# A nanobody against the PhiH1 repressor-like protein, round by round

The target is the PhiH1 repressor-like protein, or possibly one domain of it: MRKPGDWMQNPTDERILEVLNTGLELGPSTIARNIDRHRTGVSRRLSVLTDYGLAKQVDDGYYAITDLGEQYLEGELDASELDESANGH

The starting binder is a nanobody (VHH) of 125 residues: QVQLVESGGGSVQAGGSLRLSCVASGDTDDIRQVGWFRQAPGKEREGVAALVVRRGKTYYADSVKGRFTVSLDNAKNTVYLQMNSLKPEDTALYYCAAAGAVFKNPLKPSNYQYWGQGTQVTVSA

Backbone model:
């Protein structure tokens, strides 16, 4: 069972990670289309997921899931244990 | 994938010093937090020191505060643990570990995704 943190906005965050868990490097527009969300909202959540270490920016405008993001989807990470202060401003 | 290789372990008399090194390779840009852990025979692995890569913030177990210093050389992708005033109770297998995020509890082993093989430190009375 997945263990979300209070900082997450599900189901959107989990849907983003699930699309990235196909192994593809994807941009916000492609992800948004595939999860039926607005691009702007997806872009904002990608930034947060990246700040917390569940996603990463591979190139300009492209994202991939991290090992930690995969562990979250498998229920092996408690996302409430991640420290928001990890992020740079 | 990140690979971690420790070195610098050995035998020393009480009161002595050792410096451990941990070289990281692979996807090192993914590393957000590094830590040193130790495990003595018959005991659970415990956190010794940790460092948040971006901010340089450090954390220490109470048992090593003032004696051990963790540091990072980003240019060499190398983490160090300077161990001074060593005691027999510091005898353990020491592990370098890395995490892809910063955790609230930086000395908790389950928060780390990448682990080295360990290097033995033995402190004689």
């Amino acid at each position: 069972m997945r263990k979300p943190g209070d900082w997450m906005q599900n189901p959107t965050d989990e849907r983003i990670l699930e699309v990235l868990n196909t192994g593809l490097e994807l941009g916000p527009s492609t992800i948004a289309r595939n999860i039926d969300r607005h691009r702007t909202g997806v872009s904002r959540r990608l930034s947060v997921l990246t700040d917390y270490g569940l996603a990463k920016q591979v190139d300009d405008g492209y994202y991939a899931i991290t090992d930690l993001g995969e562990q979250y989807l498998e229920g092996e990470l408690d996302a409430s244990e991640l420290d928001e202060s990890a992020n740079g401003h | 994938q990140v690979q971690l290789v420790e070195s610098g372990g050995g035998s020393v008399q009480a009161g002595g010093s050792l410096r451990l090194s941990c070289v990281a390779s692979g996807d090192t840009d993914d590393i957000r937090q590094v830590g040193w852990f130790r495990q003595a025979p018959g005991k659970e692995r415990e956190g010794v020191a940790a460092l948040v890569v971006r901010r340089g913030k450090t954390y220490y177990a109470d048992s090593v505060k003032g004696r051990f210093t963790v540091s990072l050389d980003n240019a060499k992708n190398t983490v160090y643990l300077q161990m001074n005033s060593l005691k027999p109770e510091d005898t353990a297998l020491y592990y370098c570990a890395a995490a892809g995020a910063v955790f609230k509890n930086p000395l908790k082993p389950s928060n780390y995704q990448y682990w080295g093989q360990g290097t033995q430190v033995t402190v004689s009375a």

All structures and outcomes described here are predicted by a model, and none comes from an experiment. Residues are numbered sequentially along each chain, not by an antibody scheme.

The site spans target residues T50 to K56, the helix carrying D67 and L68, and the stretch from L77 to G88. Of the binder's three variable loops, CDR1 meets the first region, CDR2 reaches target N87 and G88, and CDR3 lies against the helix and along target S80 to D83. Each round mutates the working design, meaning the best design so far.

## CDR3 and the target's acidic stretch

Round 1 makes V102→D/F103→Y/N111→K. Binder V102 forms a backbone hydrogen bond with target D83, F103 rests against target L77, E81 and L82, and N111 grazes E81. Predicted affinity decreases sharply, and the starting design stays. The mutant cannot be placed on the target with confidence, so its contacts are unknown. An aspartate beside acidic residues or a hydroxyl among leucines could be costly, but the mutations cannot be judged separately.

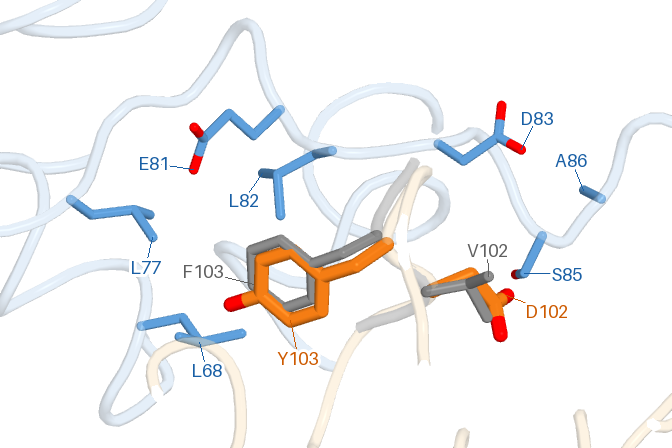
Binder mutations F103→Y/V102→D, with old side chains in gray, new ones in orange, and target residues including L77, E81, L82 and D83 in blue. Here and below, any dashes link polar atoms that lie close in one sampled model; a bond that most other predictions lack is treated as absent in the text.

## CDR1 and CDR2 at the flanks

Round 2 tries D30→N in CDR1, where the aspartate forms a salt bridge with target K56. Predicted binding is about the same, and the mutation is not kept. The neutral asparagine still lies against K56, while binder D27 takes up the salt bridge, which probably makes up for the loss.

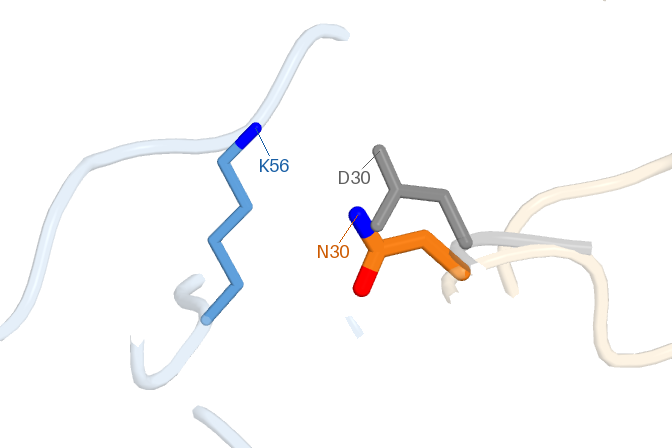
Binder D30→N beside target K56.

In round 3, R55→K replaces a CDR2 arginine that only brushes target N87 and G88. The mutant comes out level in the prediction, so R55 stays. The lysine finds no lasting contact, and there was presumably little to lose.

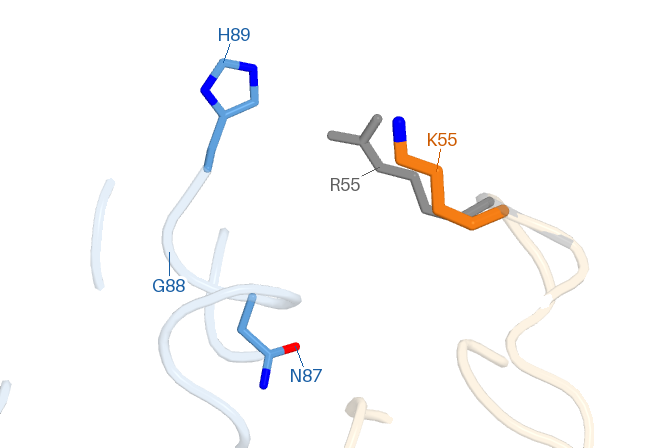
Binder R55→K with target N87, G88 and H89.

Round 4 changes its neighbor with R54→L. This arginine hydrogen-bonds to the backbone of target N87 and leans on G88. Predicted affinity increases, and L54 enters the working design. The leucine sits against target S85, and binder V102 gains contact with target E84, although binder R32 loses its hydrogen bonds to the backbone of target T50 and D51. Removing a long, charged side chain may let this end of the target settle differently, with no particular need for leucine.

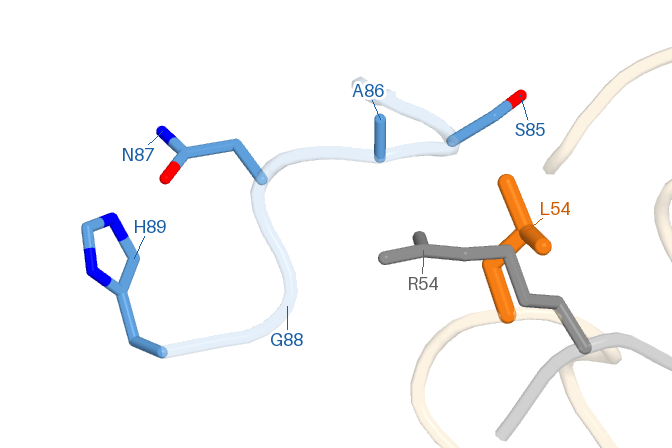
Binder R54→L near target S85 through H89.

## The L68 helix and the target's tail

Round 5 introduces G100→Y in CDR3, at a glycine in faint contact with target G53 and L68. The mutation is expected to hurt greatly and is dropped. Despite its size, the tyrosine only skims L68, and binder Q113 loses its own contact with that leucine. The rigid ring seems to disturb the loop without finding a surface to rest on.

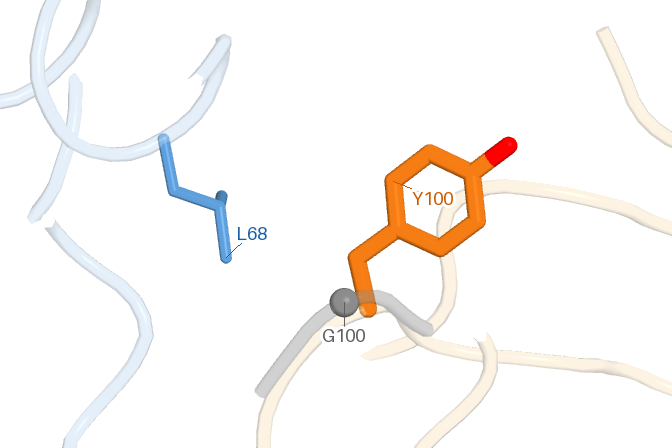
Binder G100→Y next to target L68.

Round 6 combines R55→K/Q113→M/Y114→N. In the working design, binder R55 now forms a salt bridge with target D83 and touches N87, while Q113 rests on target L68 and Y114 grazes D67. The combination comes out behind in the prediction and is set aside. K55 keeps the N87 contact without the salt bridge, M113 only brushes target L68 and Q71, and N114 has no stable partner. Any of these losses could contribute.

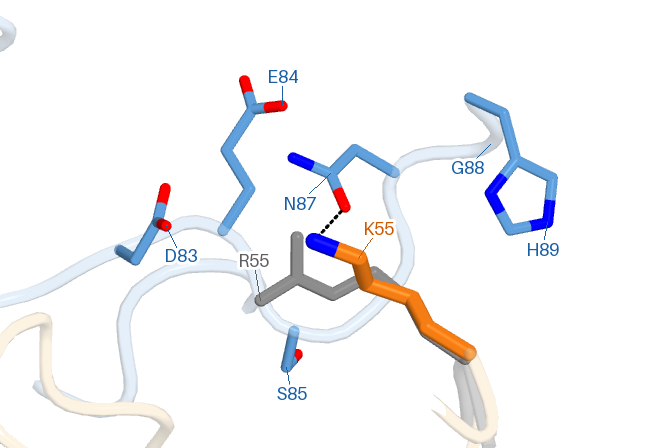
Binder R55→K among target residues including D83 and N87.

Round 7 makes D30→N/G100→R/V102→I. Binder D30 pairs with target K56, G100 lightly meets G53 and L68, and V102 lies along target D83 to S85, bonded to the D83 backbone. Predicted binding is far weaker, and the working design stands. No reliable arrangement of the complex emerges to explain why. Since D30→N alone changed little earlier, suspicion falls on the larger CDR3 side chains, though neither is isolated.

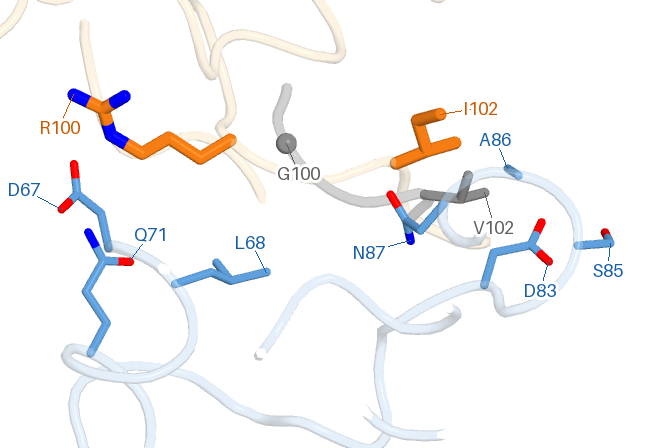
Binder V102→I/G100→R with target residues including D67, L68, D83 and S85.

Round 8 tests Q113→L alone, replacing the glutamine that lies against target L68. This is expected to reduce affinity, so Q113 remains. The leucine contacts target D67 instead of L68. A nonpolar side chain offers a carboxylate no hydrogen bond, which may make this a poor exchange.

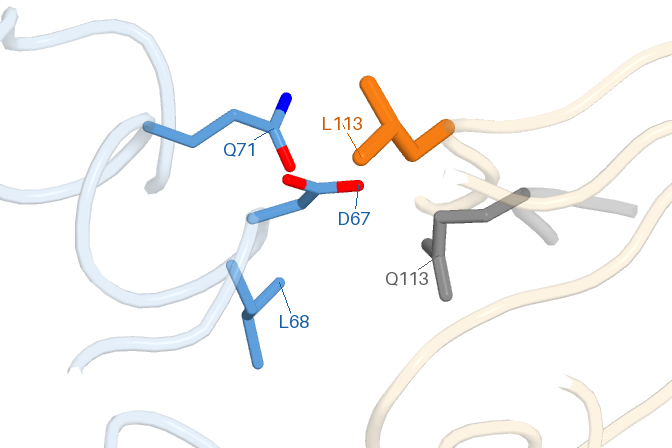
Binder Q113→L facing target D67, L68 and Q71.

Round 9 brings R55→G/A101→S/V102→A. Binder R55 has its salt bridge to target D83 and its contact with N87. A101 sits loosely among target Y52, G53, L68 and L82, and V102 runs along D83 to S85. Predicted binding is stronger, and all three mutations are carried forward.

S101 now hydrogen-bonds to target N87 and the Y52 backbone while touching L82. A102 keeps the backbone bond to target D83, meets A86, and bonds through its backbone to N87. Binder R32 regains its bonds to target T50 and D51, and Y114 its bond to D67, whereas G55 has no steady contact and L54 leaves target S85. Small residues plausibly let CDR3 sit closer, with the serine hydroxyl linking two parts of the target, but no single mutation can take the credit.

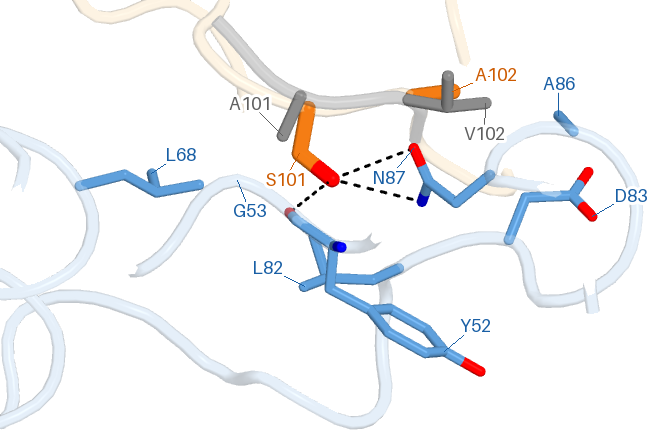
Binder V102→A/A101→S among target residues including Y52, L82, D83, A86 and N87.

Round 10 applies G100→L to a glycine that now skims target Y52, G53 and L68. The mutation is expected to enhance affinity and joins the working design. The leucine nestles against target D67 and L68, binder Q113 gains a hydrogen bond to target Q71, and binder D27 forms a salt bridge with target K56. Leucine probably fills space beside the helix in a way that tyrosine's longer, flat side chain does not. The neighboring residues have changed since round 5, however, so the comparison is imperfect.

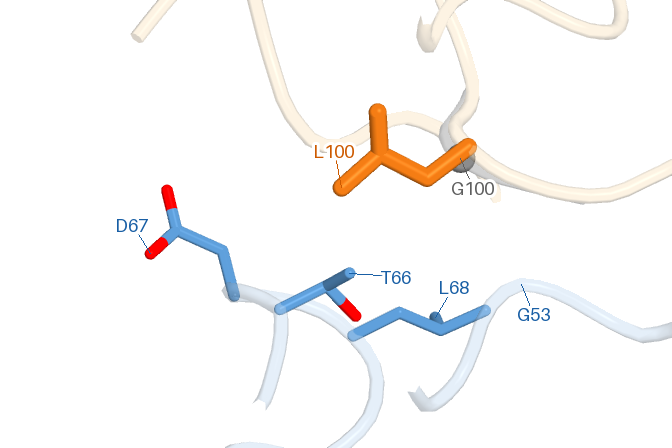
Binder G100→L with target G53, T66, D67 and L68.

## CDR1 and the K56 strand

Round 11 tries D30→Y, replacing an aspartate that both touches target K56 and pairs with its charge. Predicted affinity hardly moves, and D30 is retained. The tyrosine lies against K56 and hydrogen-bonds to the backbone of target Q57. These contacts may offset the lost salt bridge, especially with binder D27 also serving K56.

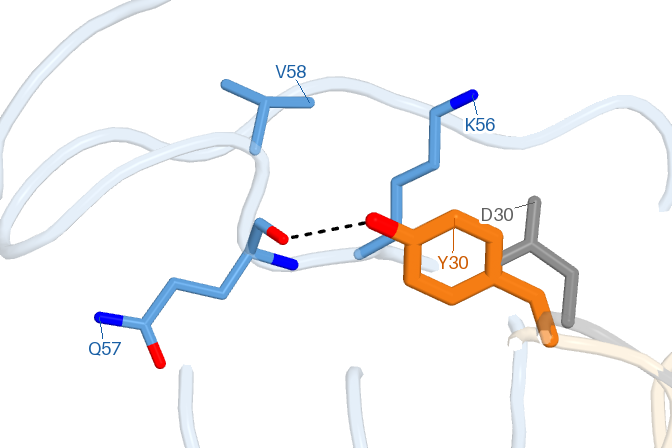
Binder D30→Y alongside target K56, Q57 and V58.

## The middle of CDR3

In round 12, S101→H replaces the serine that links the target's Y52 backbone to N87 and touches L82. The mutant falls far behind in the prediction and is discarded. The histidine presses against target Y52, L68 and L82 and bonds to the D83 backbone, while binder N105 and N111 gain hydrogen bonds to target E81. Yet the serine's bonds are gone, as are the salt bridges to target K56 and the contact between binder L100 and target D67. The larger ring likely shifts the binder, so that its new contacts come at the expense of better ones.

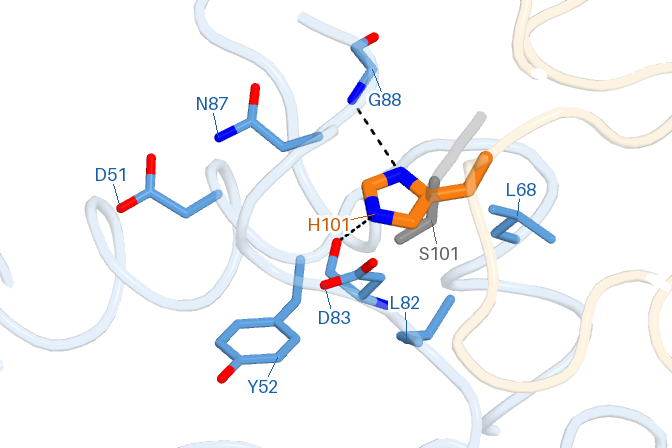
Binder S101→H amid target residues including Y52, L68, L82 and D83.

Round 13 makes L100→G/F103→L/Y114→T. Binder L100 covers target D67 and L68, F103 lies on L77, E81 and L82, and Y114 hydrogen-bonds to D67. Together the mutations are expected to reduce affinity greatly, and none is kept. G100 and L103 make only glancing contacts, and T114 has no lasting one. The bonds from binder D27 to target K56 and from Q113 to target Q71 also disappear, though binder K104 gains contact with target S80. The likely cause is the combined loss of contact surface along CDR3.

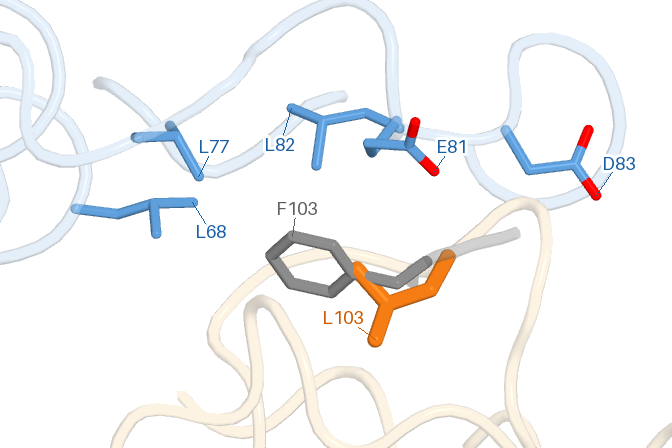
Binder F103→L with target L68, L77, E81, L82 and D83.

## CDR2 near A86 and G88

Round 14 tests L54→I, where the leucine now only grazes target A86 and G88. Predicted binding is essentially unchanged, and L54 stays. The isoleucine holds no steady contact, suggesting that side-chain shape matters little here.

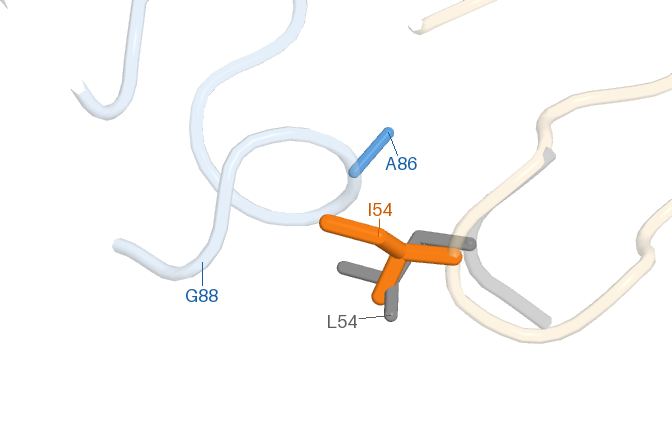
Binder L54→I near target A86 and G88.

Round 15 replaces the same lightly engaged leucine with L54→T. This is expected neither to help nor to hurt, and it is not adopted. Threonine also lacks a stable partner. Its tolerance fits the idea that round 4 owed more to losing arginine than to gaining leucine, although the surrounding design has since changed.

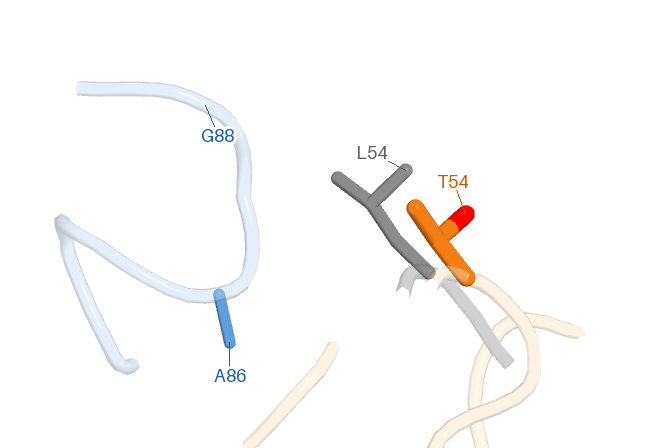
Binder L54→T near target A86 and G88.

## The L77 and L82 patch

Round 16 makes F103→S, at the ring that rests on target L77, E81 and L82. Predicted affinity decreases, so F103 remains. The serine loses L77 and merely brushes E81, L82 and D83. Binder L100 also slips off target D67, while N105 gains a hydrogen bond to target E81. A small polar residue probably cannot cover the two leucines as phenylalanine does.

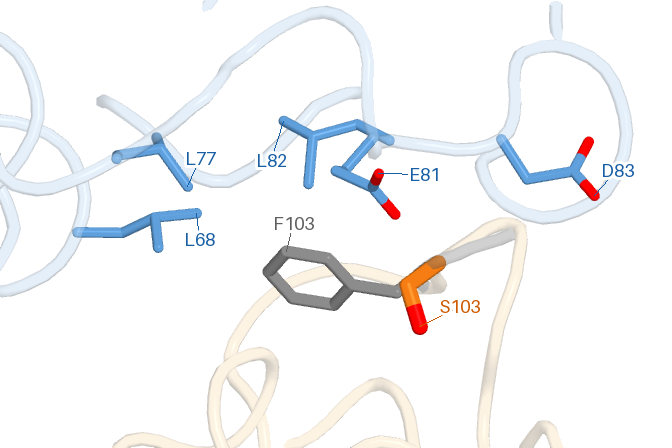
Binder F103→S with target L68, L77, E81, L82 and D83.

## The whole interface

The best design is the one from round 10, which carries R54→L/R55→G/G100→L/A101→S/V102→A and comes out far ahead of the start in the prediction.

Its sequence is: QVQLVESGGGSVQAGGSLRLSCVASGDTDDIRQVGWFRQAPGKEREGVAALVVLGGKTYYADSVKGRFTVSLDNAKNTVYLQMNSLKPEDTALYYCAAALSAFKNPLKPSNYQYWGQGTQVTVSA

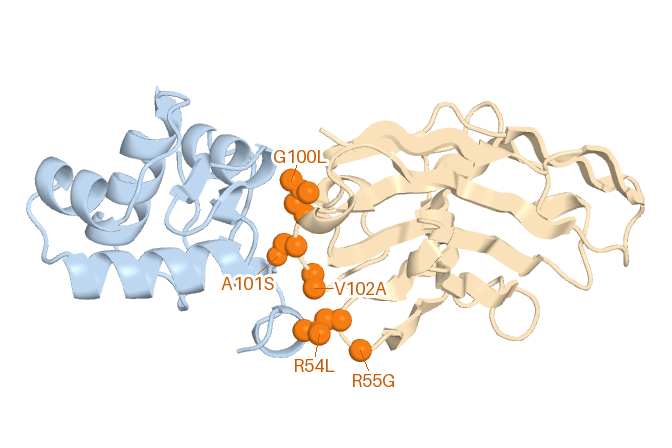
The whole final complex, with the target in pale blue, the binder in pale orange, and side chains that differ from the start as orange spheres.

The predictions favor an interface carried by binder residues 100 to 104. They prefer leucine at 100 against target D67 and L68, a small hydrogen-bonding residue at 101 together with alanine at 102, and phenylalanine at 103 over target L77 and L82. The backbones of binder A102 and K104 pair with those of target D83 and E81.

Polar contacts surround this core. Binder D27 and D30 face target K56, R32 bonds to the backbone of target T50 and D51, and K108 pairs with target E81. Binder Q113 reaches target Q71, and Y114 and the framework residue Q1 reach target D67.

Binder position 30 tolerates asparagine or tyrosine, and position 54 accepts isoleucine or threonine in place of leucine. The predictions argue against arginine at 54, tyrosine at 100, histidine at 101, leucine at 113, and trading the ring at 103 for a small polar side chain.